Biochemist: The target is an unannotated protein from Actinomycetota.

Target sequence: MAKVVSGFCIQTEQDKRVREVAILILEVIAAPYFATNCWIFAPTKNSECFIVDPGIDSPNLVSAIKSVLNKHNLKPVATLVTHGHLDHTFSVRPFANEYGVPTLIHTTDRKLLNDPFRALAADGESRKIMAGLGVSKFEEPDVVREVIDGESFQLAGFDILVQHAPGHTAGSALFTVNDEFLISGDVLFAGAIGRTDLPTGSASDMRSSLISKILPLNDELIVLPGHGPQTTIGRERMNNPYLQDAFLQSKPERGE

Starting nanobody, numbered sequentially along the chain: QVQLVESGGGLVQAGGSLRLSCAASGFTFSSLHQYWYRQAPGKEREWVAAIDGGGSKQRYADSVKGRFTISRDNAKNTVYLQMNSLKPEDTAVYYCNVMTAFGWYKRKAYWGQGTQVTVSA

Predicted structure:
């Protein structure tokens, strides 16, 4: 179900002028099956936007995205992918190709766009869900732009900073938006972290990424995860057991 | 279903000893670190001790090092915390904890209900 996040209005009364204030559009649509968050960022109505992790469409994720675009009169300029797992990439090709826009993904996870099964568990449930979707072959969208650690650029008027944060997948990335939001994918959730035991995952890389890429972040950053509710770095620093020294300083177990 | 059940808490005089137990079920016990945390009234929960899955490596918070010993019995799926030379500052609810995969994408922390330890002067 789509969720609308409104911006704020600032007015001055000093000279009876009212400046029109941009209202930030930040919407989330939870895709079916895994409740994967598809985020939509736009600086105002009637502007450009970018789409994060357009996942499984069955039955209506793409139509829900389009409904949001029509509601606010938004023009997509890119899709942004946090990592290459199929529940975050399923609709990337059809959506990006329809709008003629690039897809941005970390260089290490790009290969998963063509072959997402390389990162799926051997358990029957993930594969059963994929078989039920009726799609057995995946291809990249027409235009892919690889991103790398430390890169910065603009999308739809937002300043984006990329950090490579492997652990959940080898190419998992964090995106900081305007120094205000952290698109965390499946690195950090409210009260949890991404699992590290699937193909291309690494428990030791996750610990390193949490230490070097998450702990130094400003407490005020609003975390927009790939699953579940938003949070803040400050809340997670205080309360997330996976951000405590007890976990971070432990050596990974084999089954981790 | 992951379950953790602490026991062994109680009232003890300063300088005394207690042994806490945590019975675990619902996961492969020997493959995961086990942790003890504690929470005193009005304070944040704090880490106390950790032990690896094999039981060969233990770690302790500075405040309890030398006084507390964590151990495990993998045949009984049980973790222990031997607390010696107890101080009033050790008064807290003690929780055992494990962190493991839950569902398709995340790792979750599991906690027992806790056992109260009260150390009188």
């Amino acid at each position: 179900m789509a969720k609308v996040v409104s911006g704020f209005c600032i007015q001055t009364e000093q000279d009876k002028r009212v400046r029109e204030v941009a209202i930030l559009i930040l919407e989330v649509i939870a895709a079916p099956y895994f409740a994967t968050n598809c985020w939509i960022f736009a600086p105002t109505k009637n502007s450009e936007c970018f789409i994060v992790d357009p996942g499984i469409d069955s039955p209506n994720l793409v139509s829900a995205i389009k409904s949001v675009l029509n509601k606010h009169n938004l023009k997509p300029v890119a899709t942004l992918v946090t990592h290459g797992h199929l529940d975050h990439t399923f609709s990337v090709r059809p959506f990006a190709n329809e709008y003629g826009v690039p897809t941005l993904i970390h260089t290490t996870d790009r290969k998963l766009l063509n072959d997402p099964f390389r990162a799926l568990a051997a358990d029957g449930e993930s594969r059963k869900i994929m078989a039920g979707l009726g799609v057995s072959k995946f291809e990249e969208p027409d235009v892919v732009r690889e991103v790398i650690d430390g890169e910065s650029f603009q999308l739809a008027g937002f300043d984006i900073l990329v950090q490579h944060a492997p652990g959940h997948t080898a190419g998992s990335a964090l995106f900081t938006v305007n120094d205000e939001f952290l698109i965390s994918g499946d690195v950090l959730f409210a009260g949890a972290i991404g699992r590290t035991d699937l193909p291309t995952g690494s428990a030791s890389d996750m610990r390193s990424s949490l230490i070097s890429k998450i702990l130094p972040l400003n407490d005020e950053l609003i975390v927009l995860p790939g699953h579940g509710p938003q949070t803040t770095i400050g809340r997670e620093r205080m309360n997330n057991p996976y951000l405590q020294d007890a976990f971070l300083q432990s050596k990974p177990e084999r089954g981790e | 279903q992951v379950q953790l059940v602490e026991s062994g808490g109680g009232l003890v005089q300063a300088g005394g000893s207690l042994r806490l137990s945590c019975a675990a079920s619902g996961f492969t016990f020997s493959s995961l670190h086990q942790y003890w945390y504690r929470q005193a009234p009005g304070k944040e929960r704090e880490w106390v001790a950790a032990i690896d899955g094999g039981g060969s490596k233990q770690r302790y918070a500075d405040s309890v090092k030398g006084r507390f010993t964590i151990s495990r019995d993998n045949a009984k799926n049980t973790v222990y915390l031997q607390m010696n030379s107890l101080k009033p500052e050790d008064t807290a609810v003690y929780y055992c904890n494990v962190m493991t995969a839950f569902g398709w994408y995340k790792r979750k922390a599991y906690w027992g209900q806790g056992t109260q330890v009260t150390v009188s002067a």

Structural biologist: All the structures and binding outcomes we discuss are computed predictions, not measurements.

Biochemist: What happens with K106→P and R107→K, both in the nanobody's CDR3?

Structural biologist: This mutant is expected to be a much weaker binder than the starting design, our template. In the template, K106 rests against the target's F189 and A192. R107 pairs its backbone with that of target I193 and packs against I193, R195, Y242 and E256. The mutant has no reliable pose. Proline may distort the backbone, and lysine lacks arginine's flat guanidinium group, but this pair cannot separate the two effects.

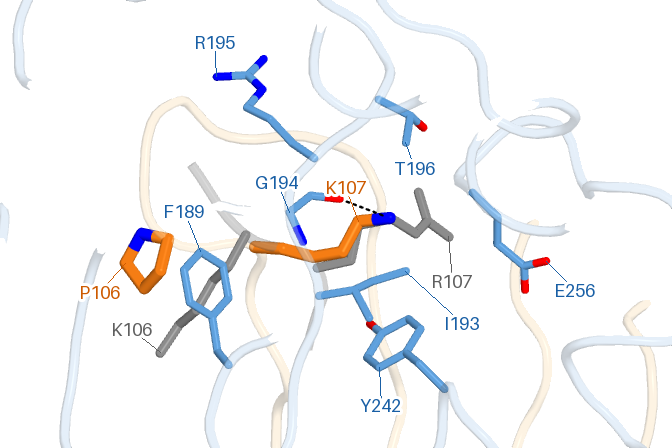
K106→P and R107→K near target F189, I193, R195 and Y242, with old side chains gray, new ones orange and target residues blue. Each close-up shows one of several predicted models, with close polar atoms joined by dashes; the text follows the consensus of the predictions, so the two can differ.

Biochemist: How about R59→N in CDR2 with T100→I in CDR3?

Structural biologist: A much weaker binder is expected. The nanobody's R59 hydrogen-bonds to the backbone of target A246, and its T100 backbone bonds to target Y242. Neither replacement can be placed with confidence. Asparagine may be too short to reach A246, or isoleucine may shift the loop.

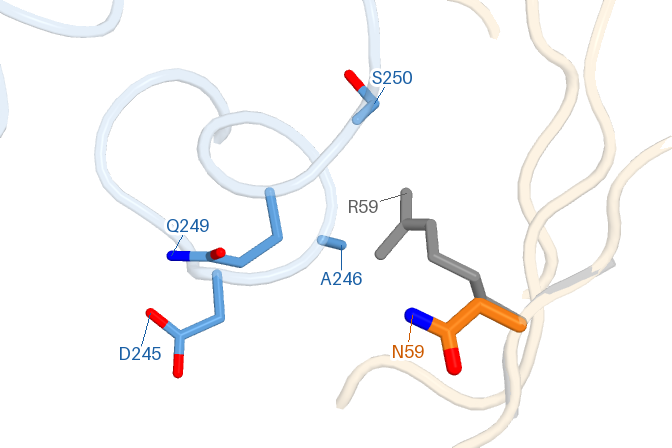
R59→N overlaid on the template's pose, beside target D245, A246, Q249 and S250.

Biochemist: And T100→I paired with Y105→F, also in CDR3?

Structural biologist: That too is expected to be a far weaker binder. The nanobody's Y105 lies against target F189 and H227 and shares a backbone hydrogen bond with R195. Both mutations remove a hydroxyl, and no convincing complex emerges. Since T100→I also appears in the previous mutant, we cannot conclude that the tyrosine hydroxyl is needed.

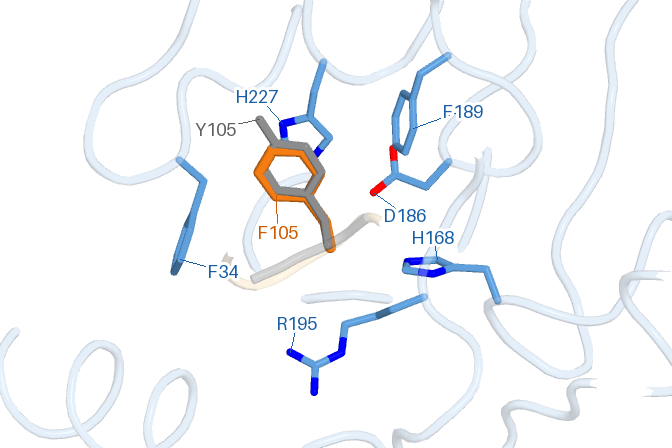
Y105→F among target H168, D186, F189, R195 and H227.

Biochemist: What does W104→V do on its own?

Structural biologist: It is expected to make a much weaker binder. This CDR3 tryptophan leans on the target's F34 and E125, whereas the valine mutant has no dependable placement. A short, branched side chain probably cannot cover the surface that an aromatic ring reaches.

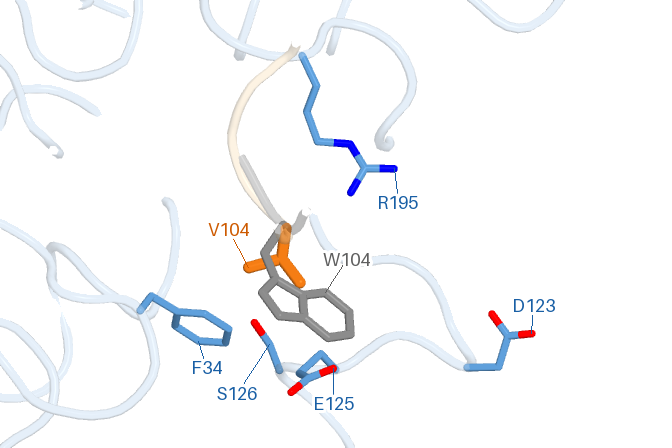
W104→V beside target F34, E125 and S126.

Biochemist: And R107→V alone?

Structural biologist: Expect a far weaker binder. The nanobody's arginine spans target I193, R195, Y242 and E256, and with valine the pose becomes uncertain. Valine could in principle keep the backbone bond to I193, so the likelier loss is the long side chain, perhaps along with its positive charge near E256.

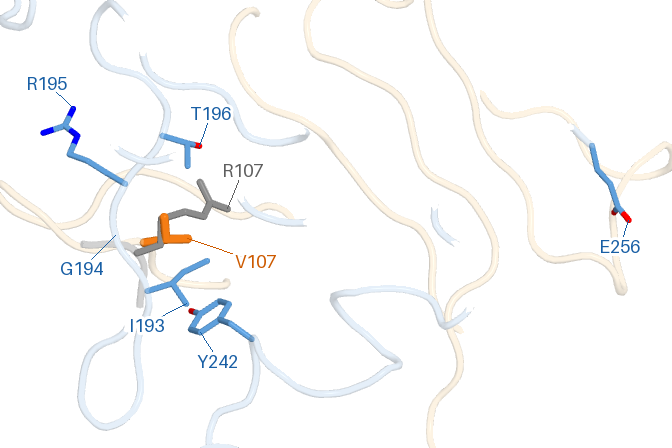
R107→V with target I193, R195, Y242 and E256.

Biochemist: What about M99→E, near the start of CDR3?

Structural biologist: The prediction is a much weaker binder. Methionine nestles against the target's P241, Y242 and F247, a largely hydrophobic helical patch. The glutamate mutant gives no trustworthy contacts. I infer that burying a carboxylate against those rings costs too much, because it must shed water with little compensation.

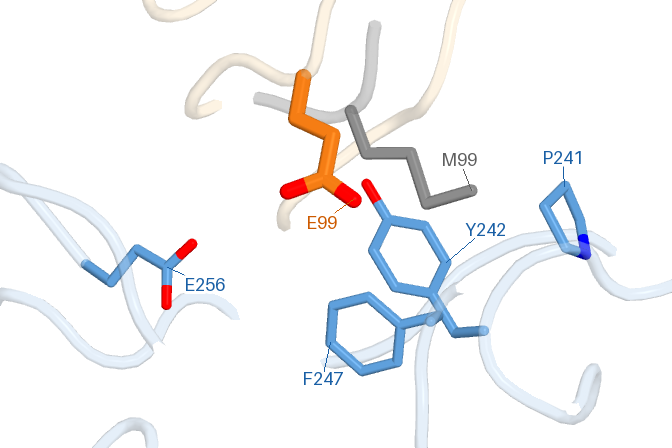
M99→E facing target P241, Y242 and F247.

Biochemist: How does G103→L fare in the same loop?

Structural biologist: It is expected to be a much weaker binder. The glycine backbone hydrogen-bonds to target R195, and with leucine there is no clear binding mode. Glycine permits backbone angles that other residues disfavor, so the loop may need that freedom, though the contacts alone do not show this.

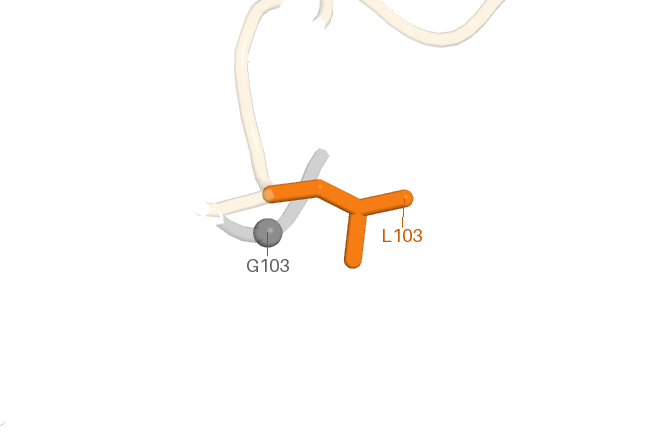
G103→L, with no target residue near enough to be drawn.

Biochemist: Suppose we combine R59→P in CDR2 and K108→P in CDR3?

Structural biologist: Together they give what is expected to be a far weaker binder, with no settled pose. Proline cannot reproduce the R59 side chain's bond to target A246. It also restricts the backbone and lacks an amide hydrogen, which could upset the K108 backbone bond to target Y242. Either mutation might be responsible.

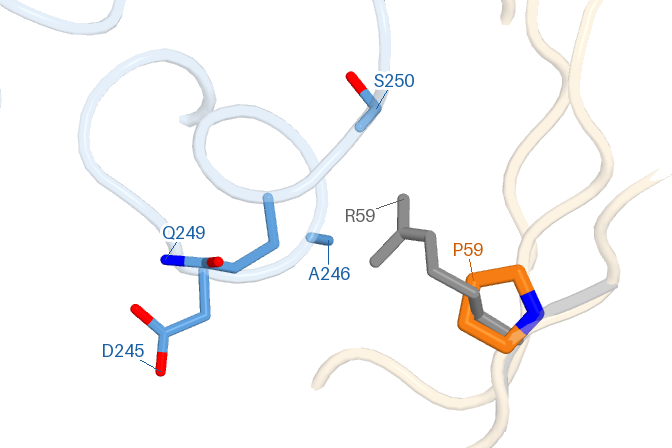
R59→P superimposed on the template's pose, near target D245, A246 and S250.

Biochemist: What of Y35→H in CDR1 with Y105→E?

Structural biologist: Here again, a much weaker binder is expected. The nanobody's Y35 contacts target A246, while its Y105 covers target F189 and H227. Where the replacements would sit is unclear. Histidine offers a smaller, more polar ring and glutamate offers no ring, so packing could suffer at either site.

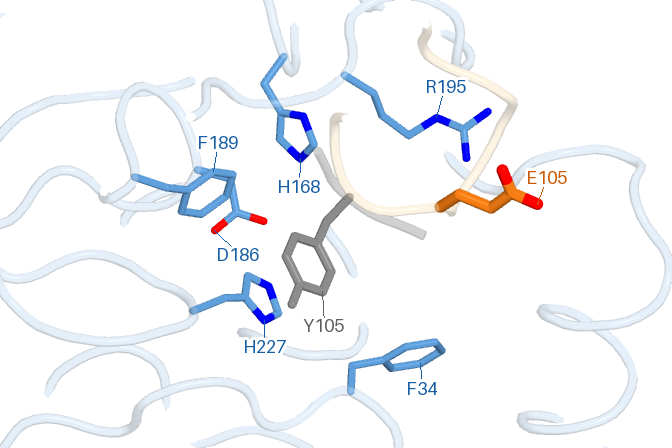
Y105→E overlaid on the template's pose, with target D186, F189, R195 and H227.

Biochemist: What does H33→R do in CDR1?

Structural biologist: This mutant is expected to be a stronger binder, and it becomes the template. Histidine packs against target S250 and E253, hydrogen-bonding to E253 and to the K251 backbone. Arginine keeps that packing and the K251 bond, now bonds to E253 through its own backbone, and adds a hydrogen bond to S250. Its reach and extra donors plausibly suit this polar stretch well enough to outweigh a nearby like charge, the target's R207.

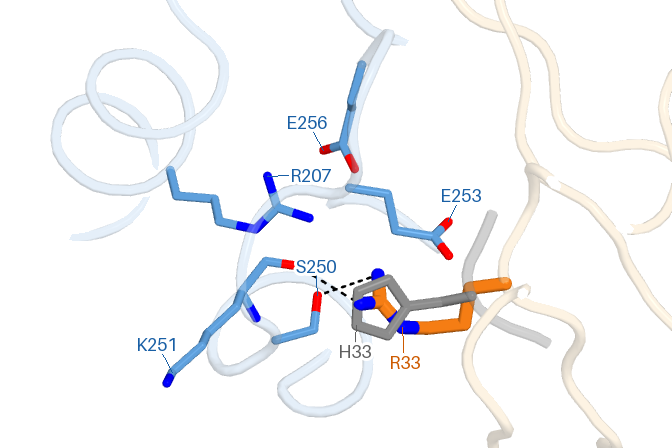
H33→R among target R207, S250, K251 and E253.

Biochemist: With R33 in place, what about L32→Y and Y35→R in the same loop?

Structural biologist: Against the new template, that is expected to be a much weaker binder. The nanobody's L32 only grazes target E253, and its Y35 rests on target A246. The mutant cannot be positioned reliably. Charged arginine may be a poor partner for alanine's methyl group, but the added bulk at position 32 could also matter.

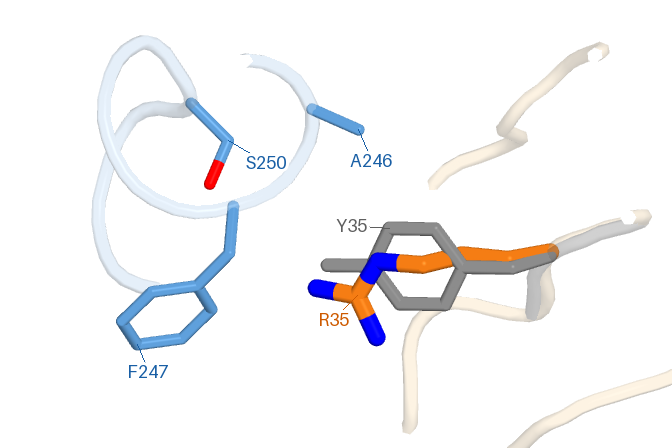
Y35→R laid over the template's pose, near target A246, F247 and S250.

Biochemist: And Y105→Q by itself?

Structural biologist: A far weaker binder is the expectation. Tyrosine's contacts with target F189, H227 and R195 give way to an uncertain pose. This single mutation shows that position 105 matters to the prediction in its own right. Glutamine has the same backbone groups for bonding to R195, so the missing ring is the likely cause.

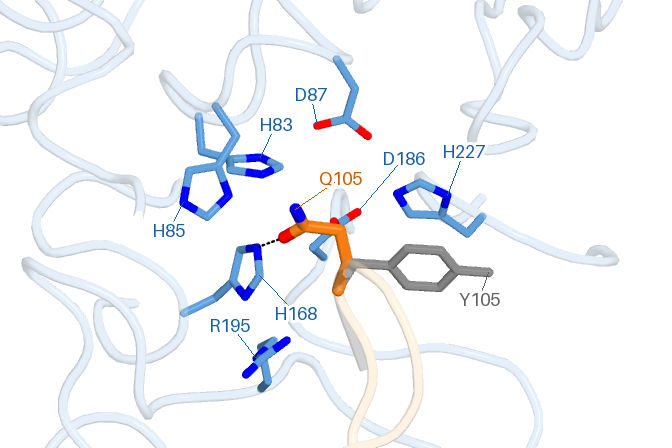
Y105→Q with target H168, D186, R195 and H227.

Biochemist: How do G53→K in CDR2 and M99→I work out?

Structural biologist: The pair is expected to yield a much weaker binder. In this template G53 just brushes target E253, while M99 sits against target P241, Y242 and F247. The new contacts are unresolved. Isoleucine is still hydrophobic but may be the wrong shape, or lysine may strain a backbone suited to glycine. We cannot tell which.

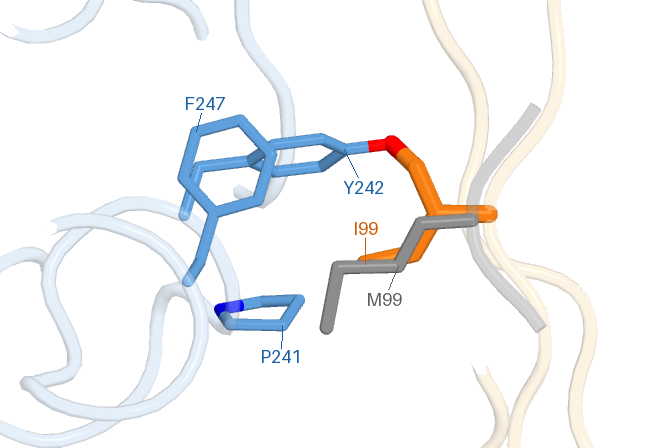
M99→I beside target P241, Y242 and F247.

Biochemist: What happens with K108→F alone?

Structural biologist: It is expected to be a far weaker binder, and it lacks a credible pose. The nanobody's K108 engages target Y242 through a backbone hydrogen bond, which phenylalanine could also make. The contacts do not explain this result.

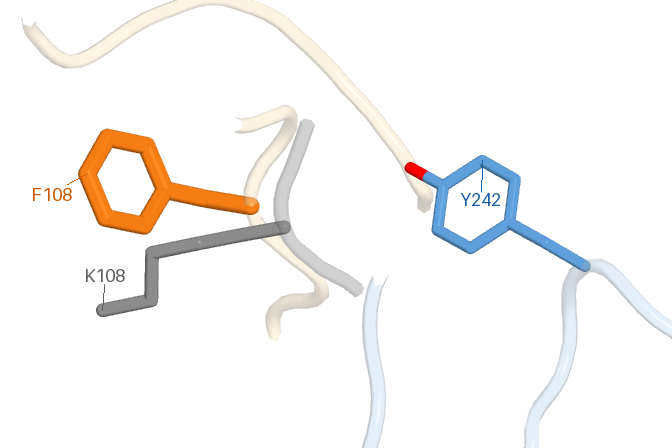
K108→F next to target Y242.

Biochemist: And K106→P, this time leaving R107 unchanged?

Structural biologist: Even alone, it is expected to produce a much weaker binder. Lysine lies against target F189 in this template, while the proline mutant finds no well-defined position. Its neighbors Y105 and R107 pair their backbones with target R195 and I193, so proline may disrupt that register as well as the packing. The earlier double mutant therefore says little about R107→K.

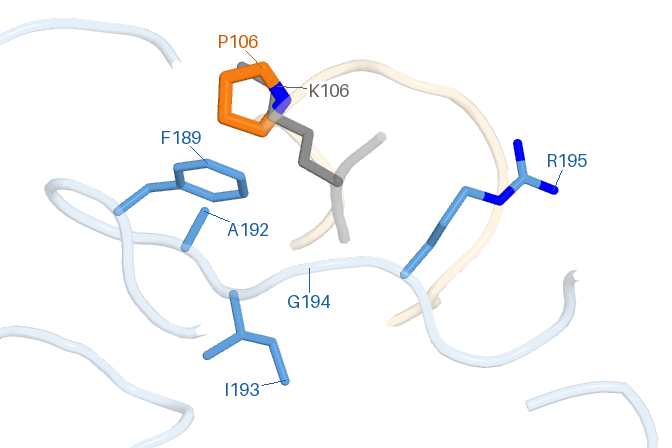
K106→P overlaid on the template's pose, along target F189, A192, I193 and R195.

Biochemist: What about W104→I together with Y105→Q?

Structural biologist: That combination is expected to be a much weaker binder. It removes the rings that meet target F34, F189 and H227, and no reliable complex is predicted. Y105→Q already causes a large predicted loss alone, so isoleucine's own effect is unknown.

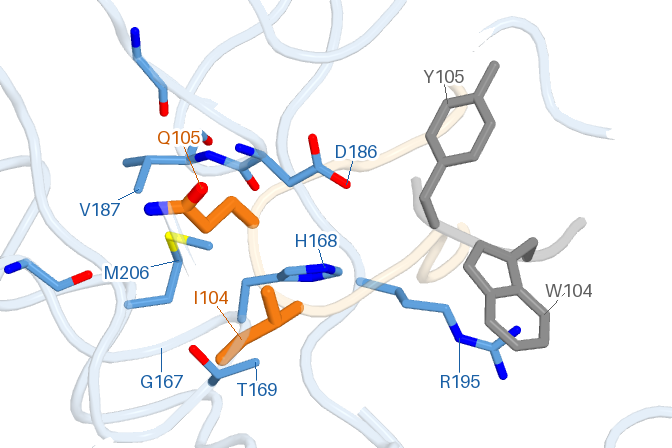
W104→I and Y105→Q superimposed on the template's pose, with target H168, D186, V187 and R195.

Biochemist: And L32→I together with W104→F?

Structural biologist: A stronger binder is expected, and both mutations join the template. Like leucine, I32 only skims target E253. F104 packs against target F34 and E125, whereas tryptophan in the R33 template packs only against F34. Elsewhere, a close approach between two positive charges, nanobody K57 and target K251, disappears. The smaller aromatic ring may fit better, but neither mutation appears alone, so neither can take the credit.

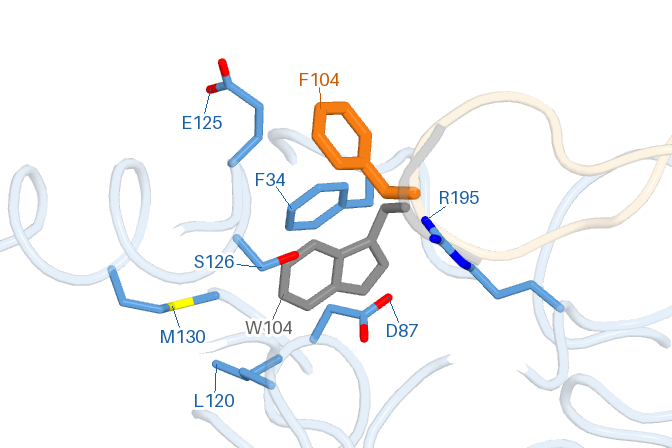
W104→F among target F34, L120, E125, S126 and M130.

Biochemist: Which design comes out best overall?

Structural biologist: The one carrying L32→I, H33→R and W104→F. It is expected to be a much stronger binder than the starting nanobody, and its interface is predicted with confidence.

Its sequence is: QVQLVESGGGLVQAGGSLRLSCAASGFTFSSIRQYWYRQAPGKEREWVAAIDGGGSKQRYADSVKGRFTISRDNAKNTVYLQMNSLKPEDTAVYYCNVMTAFGFYKRKAYWGQGTQVTVSA

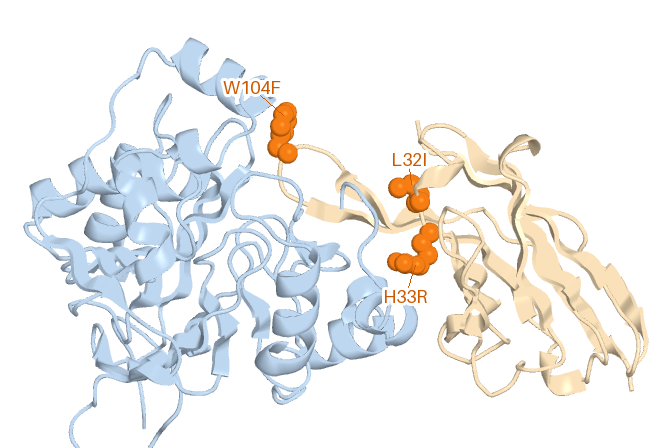
The whole final complex, with the target pale blue, the nanobody pale orange and the side chains of I32, R33 and F104 as orange spheres.

Biochemist: So what does this target want from a binder?

Structural biologist: The predictions favor a CDR3 that hydrogen-bonds through its backbone to the target's I193, R195 and Y242, supported by large side chains. On the nanobody, that means hydrophobic methionine at 99 for target P241, Y242 and F247, an aromatic ring at 104 for target F34 and E125, tyrosine at 105 for target F189 and H227, and a long arginine at 107 reaching target Y242 and E256.

Outside CDR3, they favor arginine over histidine at nanobody position 33, facing the target's polar stretch from S250 to E253. The best design also keeps its Y35, W47 and R59 around target A246, its A109 and W111 on target P241, and its E44 on target M238, although no mutant isolates their contributions.

In the nanobody, the predictions argue against a negative charge at 99, valine at 104 or 107, glutamine at 105 and proline at 106. They also disfavor leucine at 103 and phenylalanine at 108, so a residue that meets the target through its backbone is not necessarily free to change.